Researcher: The target is a GST N-terminal domain-containing protein from Vibrio rumoiensis, possibly just one domain of it: MQQCLYRAHWFKEHQNLNNSHSKEIPMANAKTEGLALYHFETCPYCQKVRRTMSELGLDIELRETRQNPAFREEQLAGGGKGQVPCLRIEKNGTVTWMYESDAIIDYLKAL

The starting binder is a nanobody, numbered sequentially rather than by an antibody scheme: DVQLVESGGGLVQPGGSLRLSCAASESISSKDVMAWYRQGPGEQRELVAVILGESNTVYADSVKGRFTISRDNAKNMVYLLMSNLRPEDTAVYYCNRLGRGPWGQGTQVTVSS

Co-folded model of the target and the binder:
């Protein structure tokens, strides 16, 4: 129950808060190499994960699935579910799709 | 529903070693993320080790270099080899499919002189 289901919405899907900036993730953080978070901005469980990233100083690529449906399709094809948040972990040539916000938070804290 | 049963805990002196075992009631997929958590007295449950796929591992800083997680999917087993144990490692240890399923009863590890 710690996931947001994909939704059509509130008719404000193109209204972005200017606080949500797409910026390139620095390659200097080896702990976050190969990580990408599949999320959408208004999902409360995604917000919880993003707050943890900020608190830990982790720069992880964000893949917004509502504004870019190709990311949702990638997540479905690879992970088998459309729920967010989902952390894609690429490590030593192997890709893992991790669901559940509390599980993701536990993982990030252990990095 | 996969049931996970932890075993191998016990009383050990500081500096000692234990190997914990986790038996799954059904086949564990190589795509399942397997993990060990622990919960000390009065503490929240915390993640200590993760195995991604066959051999990619991640450890909490407090156990790095002392604990080793491994898995044997043919036997439906996950292991935690714990060495150089310290009193602060005293906890109930739980095996879990990260992000899935209910918790088992765990296995008690007590490190005391």
């Amino acid at each position: 129950m710690q996931q947001c289901l994909y939704r059509a919405h509130w008719f404000k899907e193109h209204q972005n808060l200017n606080n949500s900036h797409s910026k390139e993730i620095p390659m200097a953080n080896a702990k976050t190499e190969g990580l990408a978070l599949y999320h959408f901005e208004t999902c409360p469980y995604c917000q919880k994960v993003r707050r943890t990233m900020s608190e830990l100083g982790l720069d992880i690529e964000l893949r917004e699935t509502r504004q870019n449906p190709a990311f949702r399709e990638e997540q479905l094809a690879g992970g088998g579910k459309g729920q967010v948040p989902c952390l894609r972990i690429e490590k030593n040539g192997t890709v893992t799709w991790m669901y559940e916000s509390d599980a993701i938070i536990d993982y990030l804290k252990a990095l | 529903d996969v049931q996970l049963v932890e075993s191998g805990g016990g009383l050990v002196q500081p500096g000692g070693s234990l190997r914990l075992s986790c038996a799954a009631s059904e086949s564990i997929s190589s795509k399942d993320v397997m993990a060990w958590y622990r919960q000390g007295p009065g503490e929240q449950r915390e993640l200590v080790a993760v195995i991604l796929g066959e051999s990619n591992t991640v450890y909490a800083d407090s156990v790095k270099g002392r604990f080793t997680i491994s898995r044997d999917n043919a036997k439906n087993m996950v292991y935690l080899l714990m060495s150089n144990l310290r009193p602060e490692d005293t906890a109930v240890y739980y095996c879990n499919r990260l992000g899935r399923g209910p918790w088992g009863q765990g296995t008690q590890v007590t490190v005391s002189s």

Where does it sit?

Modeller: Every structure and binding outcome here is computed, not measured. The site spans target strand residues I89, K91, T94 and T96 to M98, helical D102, A103, D106, Y107, K109 and A110, and loop residues N92 and L111.

The binder's framework Y37 hydrogen-bonds to target D106, and L47 rests against D106 and A110. In CDR2, V50, L52 and V58 surround target Y107, while N56 hydrogen-bonds to N92 and the K91 backbone. CDR3's L98 lies against target M98 and A103. This is our reference until a design beats it.

Researcher: Does N56E+G99K improve binding?

Modeller: No, predicted binding is worse. Binder K99 gains a salt bridge to target D106, but E56 loses the hydrogen bond to the K91 backbone. That loss may outweigh the gain.

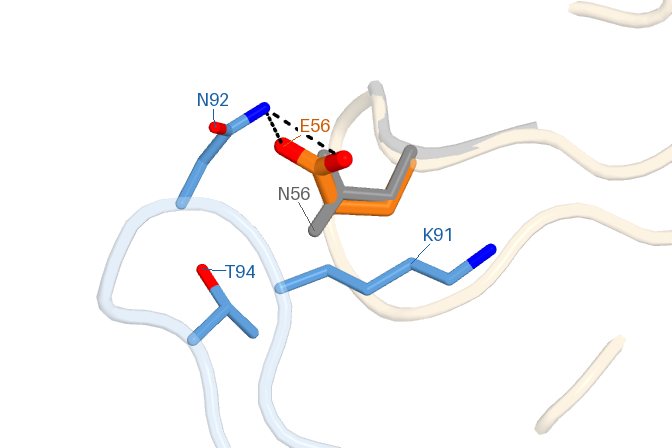
N56E beside target K91, N92 and T94, with the old side chain gray, the new one orange and target residues blue. These views use one predicted model apiece and draw its polar contacts as dashes; some don't hold up in repeat predictions, and the text doesn't count them.

Researcher: Is the binder worse after V58W+L98S?

Modeller: Yes, far worse in the prediction, with no reliable pose. Tryptophan might crowd target Y107, or serine might leave target M98 and A103 without a hydrophobic partner.

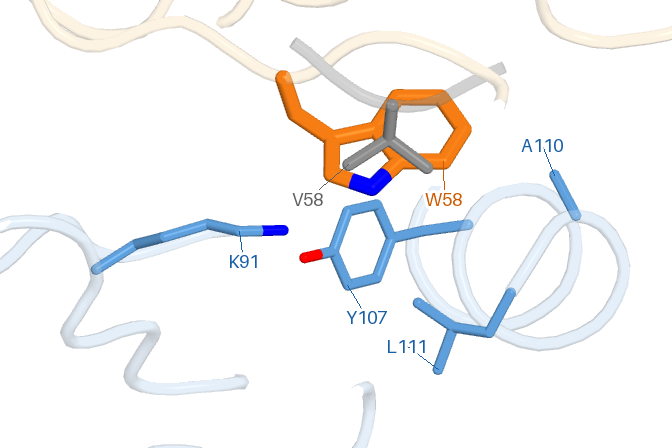
V58W with target K91, Y107, A110 and L111.

Researcher: Does D32E+L52I+G99A weaken or strengthen the association?

Modeller: It greatly weakens the predicted association, and the placement is uncertain. Of the three original residues, only L52 makes firm contact, with target I89 and Y107. Isoleucine's branching may fit poorly there, but the edits can't be separated.

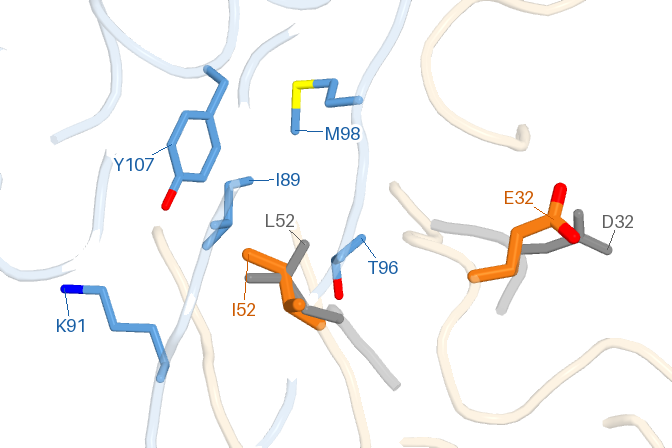
L52I and D32E with target I89, K91, T96, M98 and Y107.

Researcher: Does L52Y+Y59F+G99D help?

Modeller: No, modelled binding is much worse, with no trustworthy pose. Tyrosine may not suit the leucine's space, and binder D99 could be repelled by the acidic target helix.

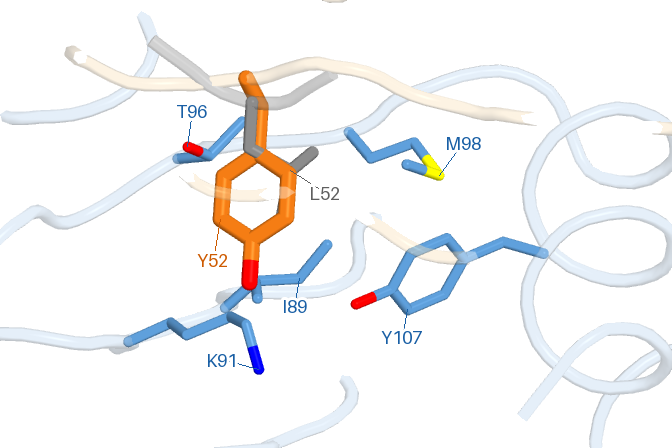
L52Y laid onto the earlier design's pose, with target I89, K91, T96, M98 and Y107.

Researcher: Does K31S+N56D+R100K bind worse than the reference?

Modeller: Yes, it is predicted to bind far worse. Binder positions 31 and 100 contribute little contact before or after. D56 keeps the bond to target N92 but loses the K91 backbone bond, plausibly because aspartate lacks asparagine's hydrogen-bond donor. Binder V58 also leaves Y107.

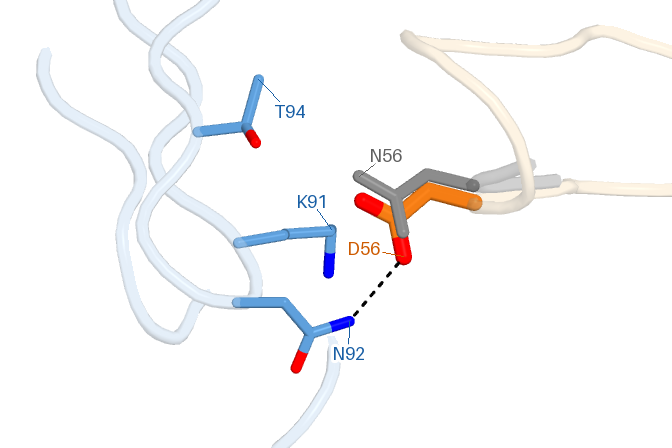
N56D with target K91, N92 and T94.

Researcher: Which way does V33L+T57W+G99R move the association?

Modeller: It strengthens it in the model, so this becomes the reference. In CDR1, L33 rests on target T96 and M98, which valine only grazed. R99 lies along the target helix at D102, A103 and D106, forming a salt bridge with D106, while W57 hardly engages. Binder D61 also pairs with target K31. Longer reach at 33 and 99 probably helps, though neither edit is isolated.

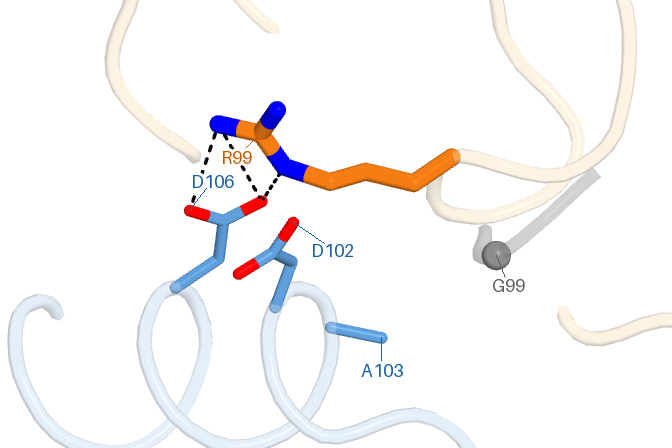
G99R with target D102, A103 and D106, the old binder laid onto the new pose.

Researcher: Does L33M+Y59T improve on that?

Modeller: Yes, predicted binding improves, and both edits carry forward. M33 keeps leucine's contacts with target T96 and M98, and position 59 still only brushes A110. Binder D61 gains a backbone-to-backbone hydrogen bond with A110, while L52 leaves Y107. A subtle resettling may explain the gain.

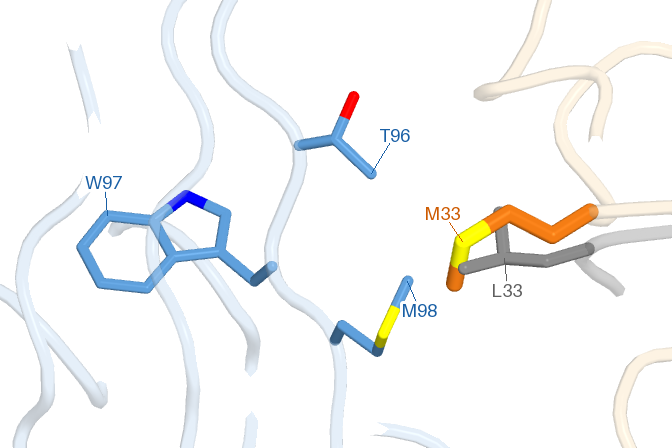
L33M with target T96, W97 and M98.

Researcher: Is M33Q+R99K a worse binder?

Modeller: Yes, much worse by prediction, and no dependable pose emerges. Glutamine puts a polar amide where methionine covered target T96 and M98, and lysine keeps arginine's charge without its broad, flat head. Either could matter.

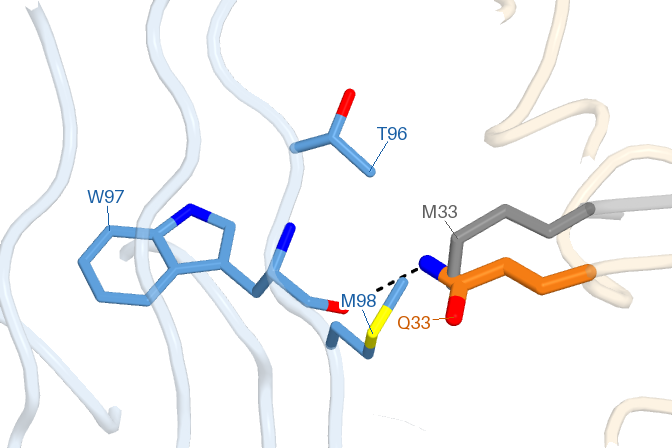
M33Q with target T96, W97 and M98.

Researcher: Does N56F+V58I+T59I weaken or strengthen binding?

Modeller: It sharply weakens computed binding, leaving the pose unresolved. Phenylalanine cannot supply N56's side-chain hydrogen bonds at target K91 and N92, though the isoleucines may share the blame.

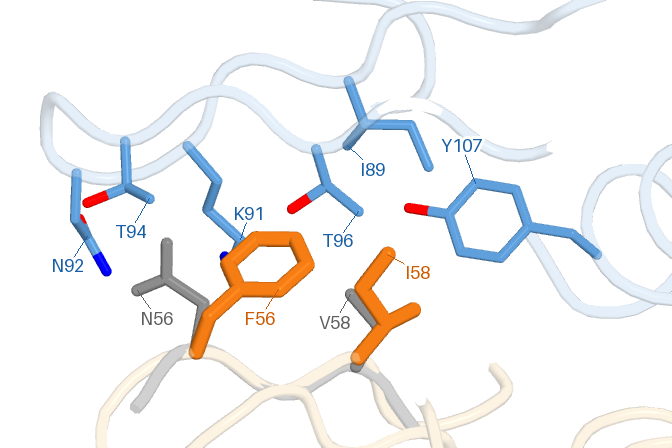
V58I and N56F laid onto the earlier design's pose, with target I89, K91, N92, T94, T96 and Y107.

Researcher: Is V50L+N56L an improvement?

Modeller: No, predicted binding is far worse, and the pose shifts. L50 still meets target Y107, but L56 rests on K91 with neither hydrogen bond, so asparagine's size alone seems insufficient. Binder M33 loses T96, and V58 loses Y107.

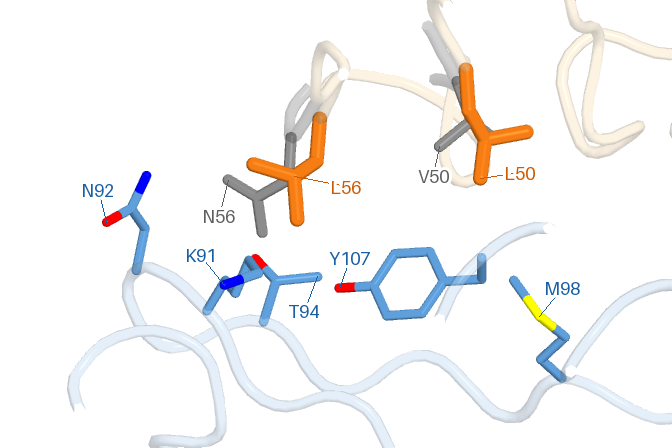
N56L and V50L with target K91, N92, T94, M98 and Y107.

Researcher: Is the binder worse off with M33V+R99S?

Modeller: Yes, far worse in the model. V33 reaches target M98 but not T96, and S99 gives up the D106 salt bridge without finding another partner. Binder D61's backbone bond to A110 goes too. Both side chains look too short.

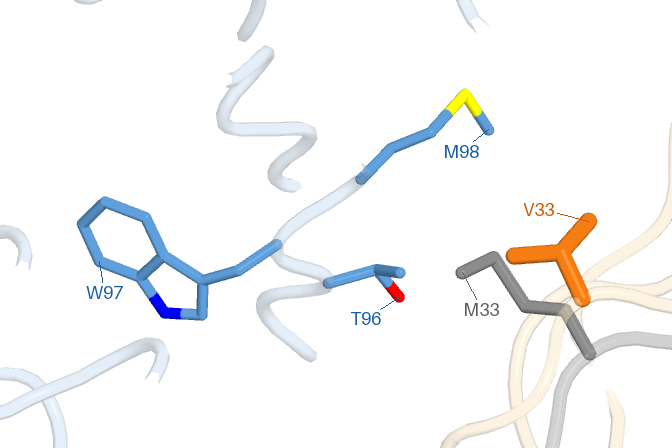
M33V with target T96, W97 and M98.

Researcher: What does L52F+N56E do to the association?

Modeller: It weakens it greatly, as modelled. F52 adds target M98 to leucine's I89 and T96 contacts, but E56 trades K91 and N92 for simple contact with T94, and binder V50 loses Y107. The added bulk apparently doesn't make up for the missing hydrogen bonds.

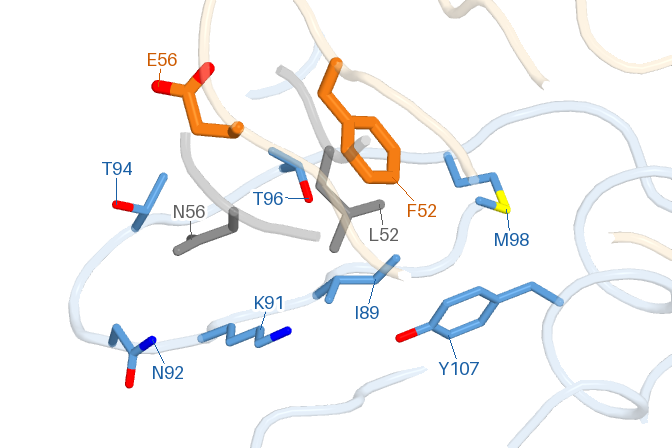
L52F and N56E with target I89, K91, N92, T94, T96, M98 and Y107.

Researcher: Does R99K+R100E bind better?

Modeller: No, it is expected to bind far worse. K99 preserves the contact with target D102 and the D106 salt bridge, and binder position 100 has no steady partner either way, so contacts don't explain this. Making CDR3 less positive near an acidic surface is one possible cause.

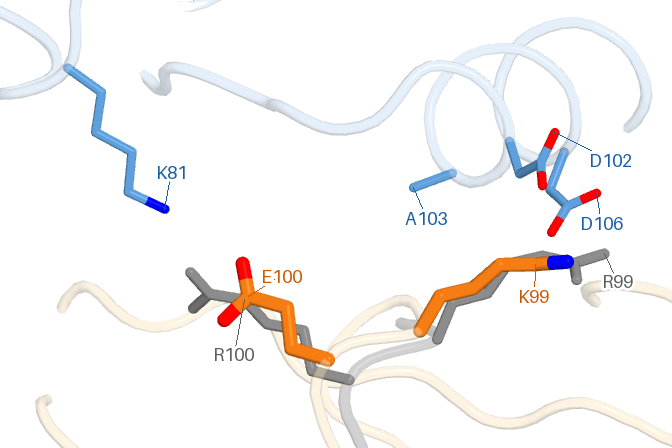
R99K and R100E with target K81, D102, A103 and D106.

Researcher: Does L98M+R99P leave a worse binder?

Modeller: No, predicted binding is about the same, so the reference stays. Binder M98 keeps leucine's contacts with target M98 and A103. P99 abandons D106 and settles against target Y99 and E100, while binder R100 forms a salt bridge with that E100. One charge pair may be replacing another.

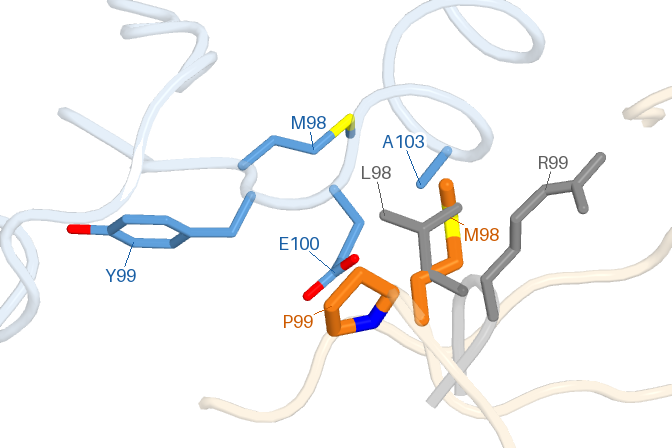
R99P and L98M with target M98, Y99, E100 and A103, the old binder laid onto the new pose.

Researcher: Does N56D+R99A strengthen or weaken binding?

Modeller: It weakens predicted binding by a wide margin. D56 bonds to target T94 instead of K91 and N92, and A99 only skims D106. Polar anchors disappear on both sides of the site, and this time no new salt bridge appears.

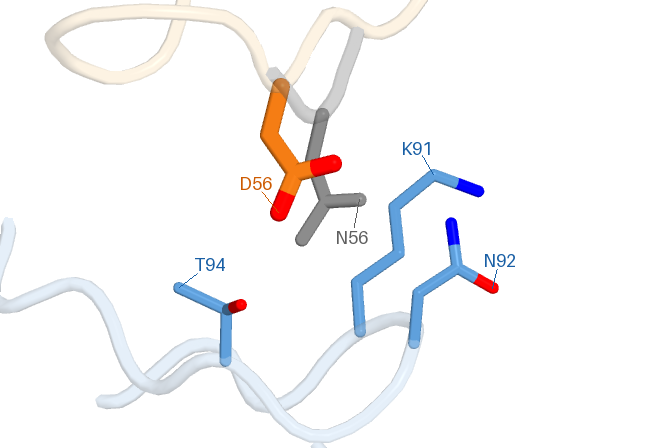
N56D with target K91, N92 and T94.

Researcher: Does V58F+L98M improve binding?

Modeller: Yes, the prediction improves, making this the reference. F58 gives up target K91, keeps Y107 and extends to A110 and L111, a hydrophobic patch well suited to a ring. Binder M98 retains the same partners, and R99 regains A103. Phenylalanine is the likelier contributor, but it isn't tested alone.

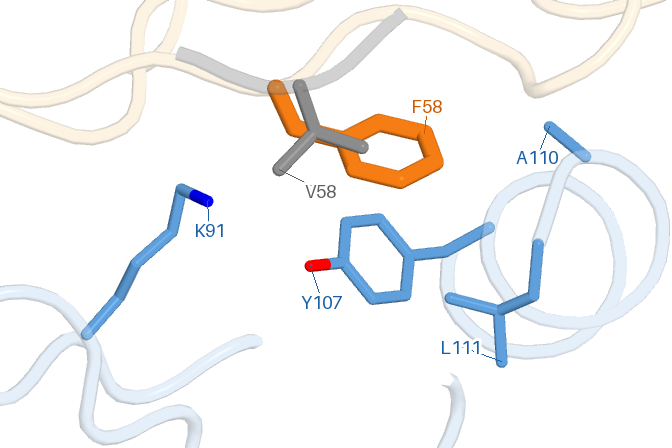
V58F with target K91, Y107, A110 and L111.

Researcher: Is L52R+N56E worse than this reference?

Modeller: Yes, its modelled binding is far worse. R52 hydrogen-bonds to target T96 and the backbones of I89, K91 and T94, but E56 loses both of asparagine's bonds. Binder L47 and V50 leave Y107, and M33 moves from target M98 to I89 and Y107. The new bonds seem to come at the expense of established packing.

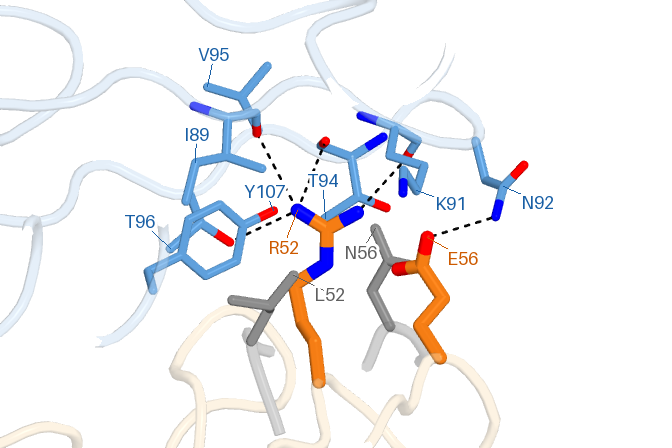
L52R and N56E with target I89, K91, N92, T94, V95, T96 and Y107.

Researcher: Which design is best overall?

Modeller: The one carrying V33M+T57W+V58F+Y59T+L98M+G99R. It is predicted to bind far better than the start, with a confidently modelled interface: DVQLVESGGGLVQPGGSLRLSCAASESISSKDMMAWYRQGPGEQRELVAVILGESNWFTADSVKGRFTISRDNAKNMVYLLMSNLRPEDTAVYYCNRMRRGPWGQGTQVTVSS

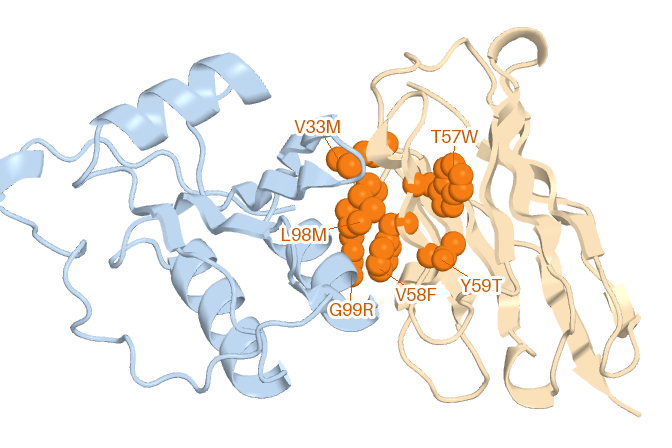
The final complex, with the target pale blue, the binder pale orange and side chains that differ from the start as orange spheres.

Researcher: So what does this target want from a binder?

Modeller: The predictions favor hydrophobic packing flanked by polar anchors. Binder L47, V50 and F58 cover target Y107, with F58 reaching A110 and L111. L52 fits against target I89 and T96. Position 33 favors methionine or leucine over T96 and M98, and either of those side chains serves at 98, against target M98 and A103.

On one flank, binder N56 bonds to target N92 and the K91 backbone. On the other, Y37 and R99 engage target D106, although proline at 99 appears tolerable when binder R100 pairs with target E100. Binder A60 and the D61 backbone add a hold on A110.

The predictions discourage replacing N56 or L52, putting short or polar side chains at 33, and stripping positive charge from CDR3. Every design that does so fares worse, but each carries several edits, so the blame on any single position remains an inference.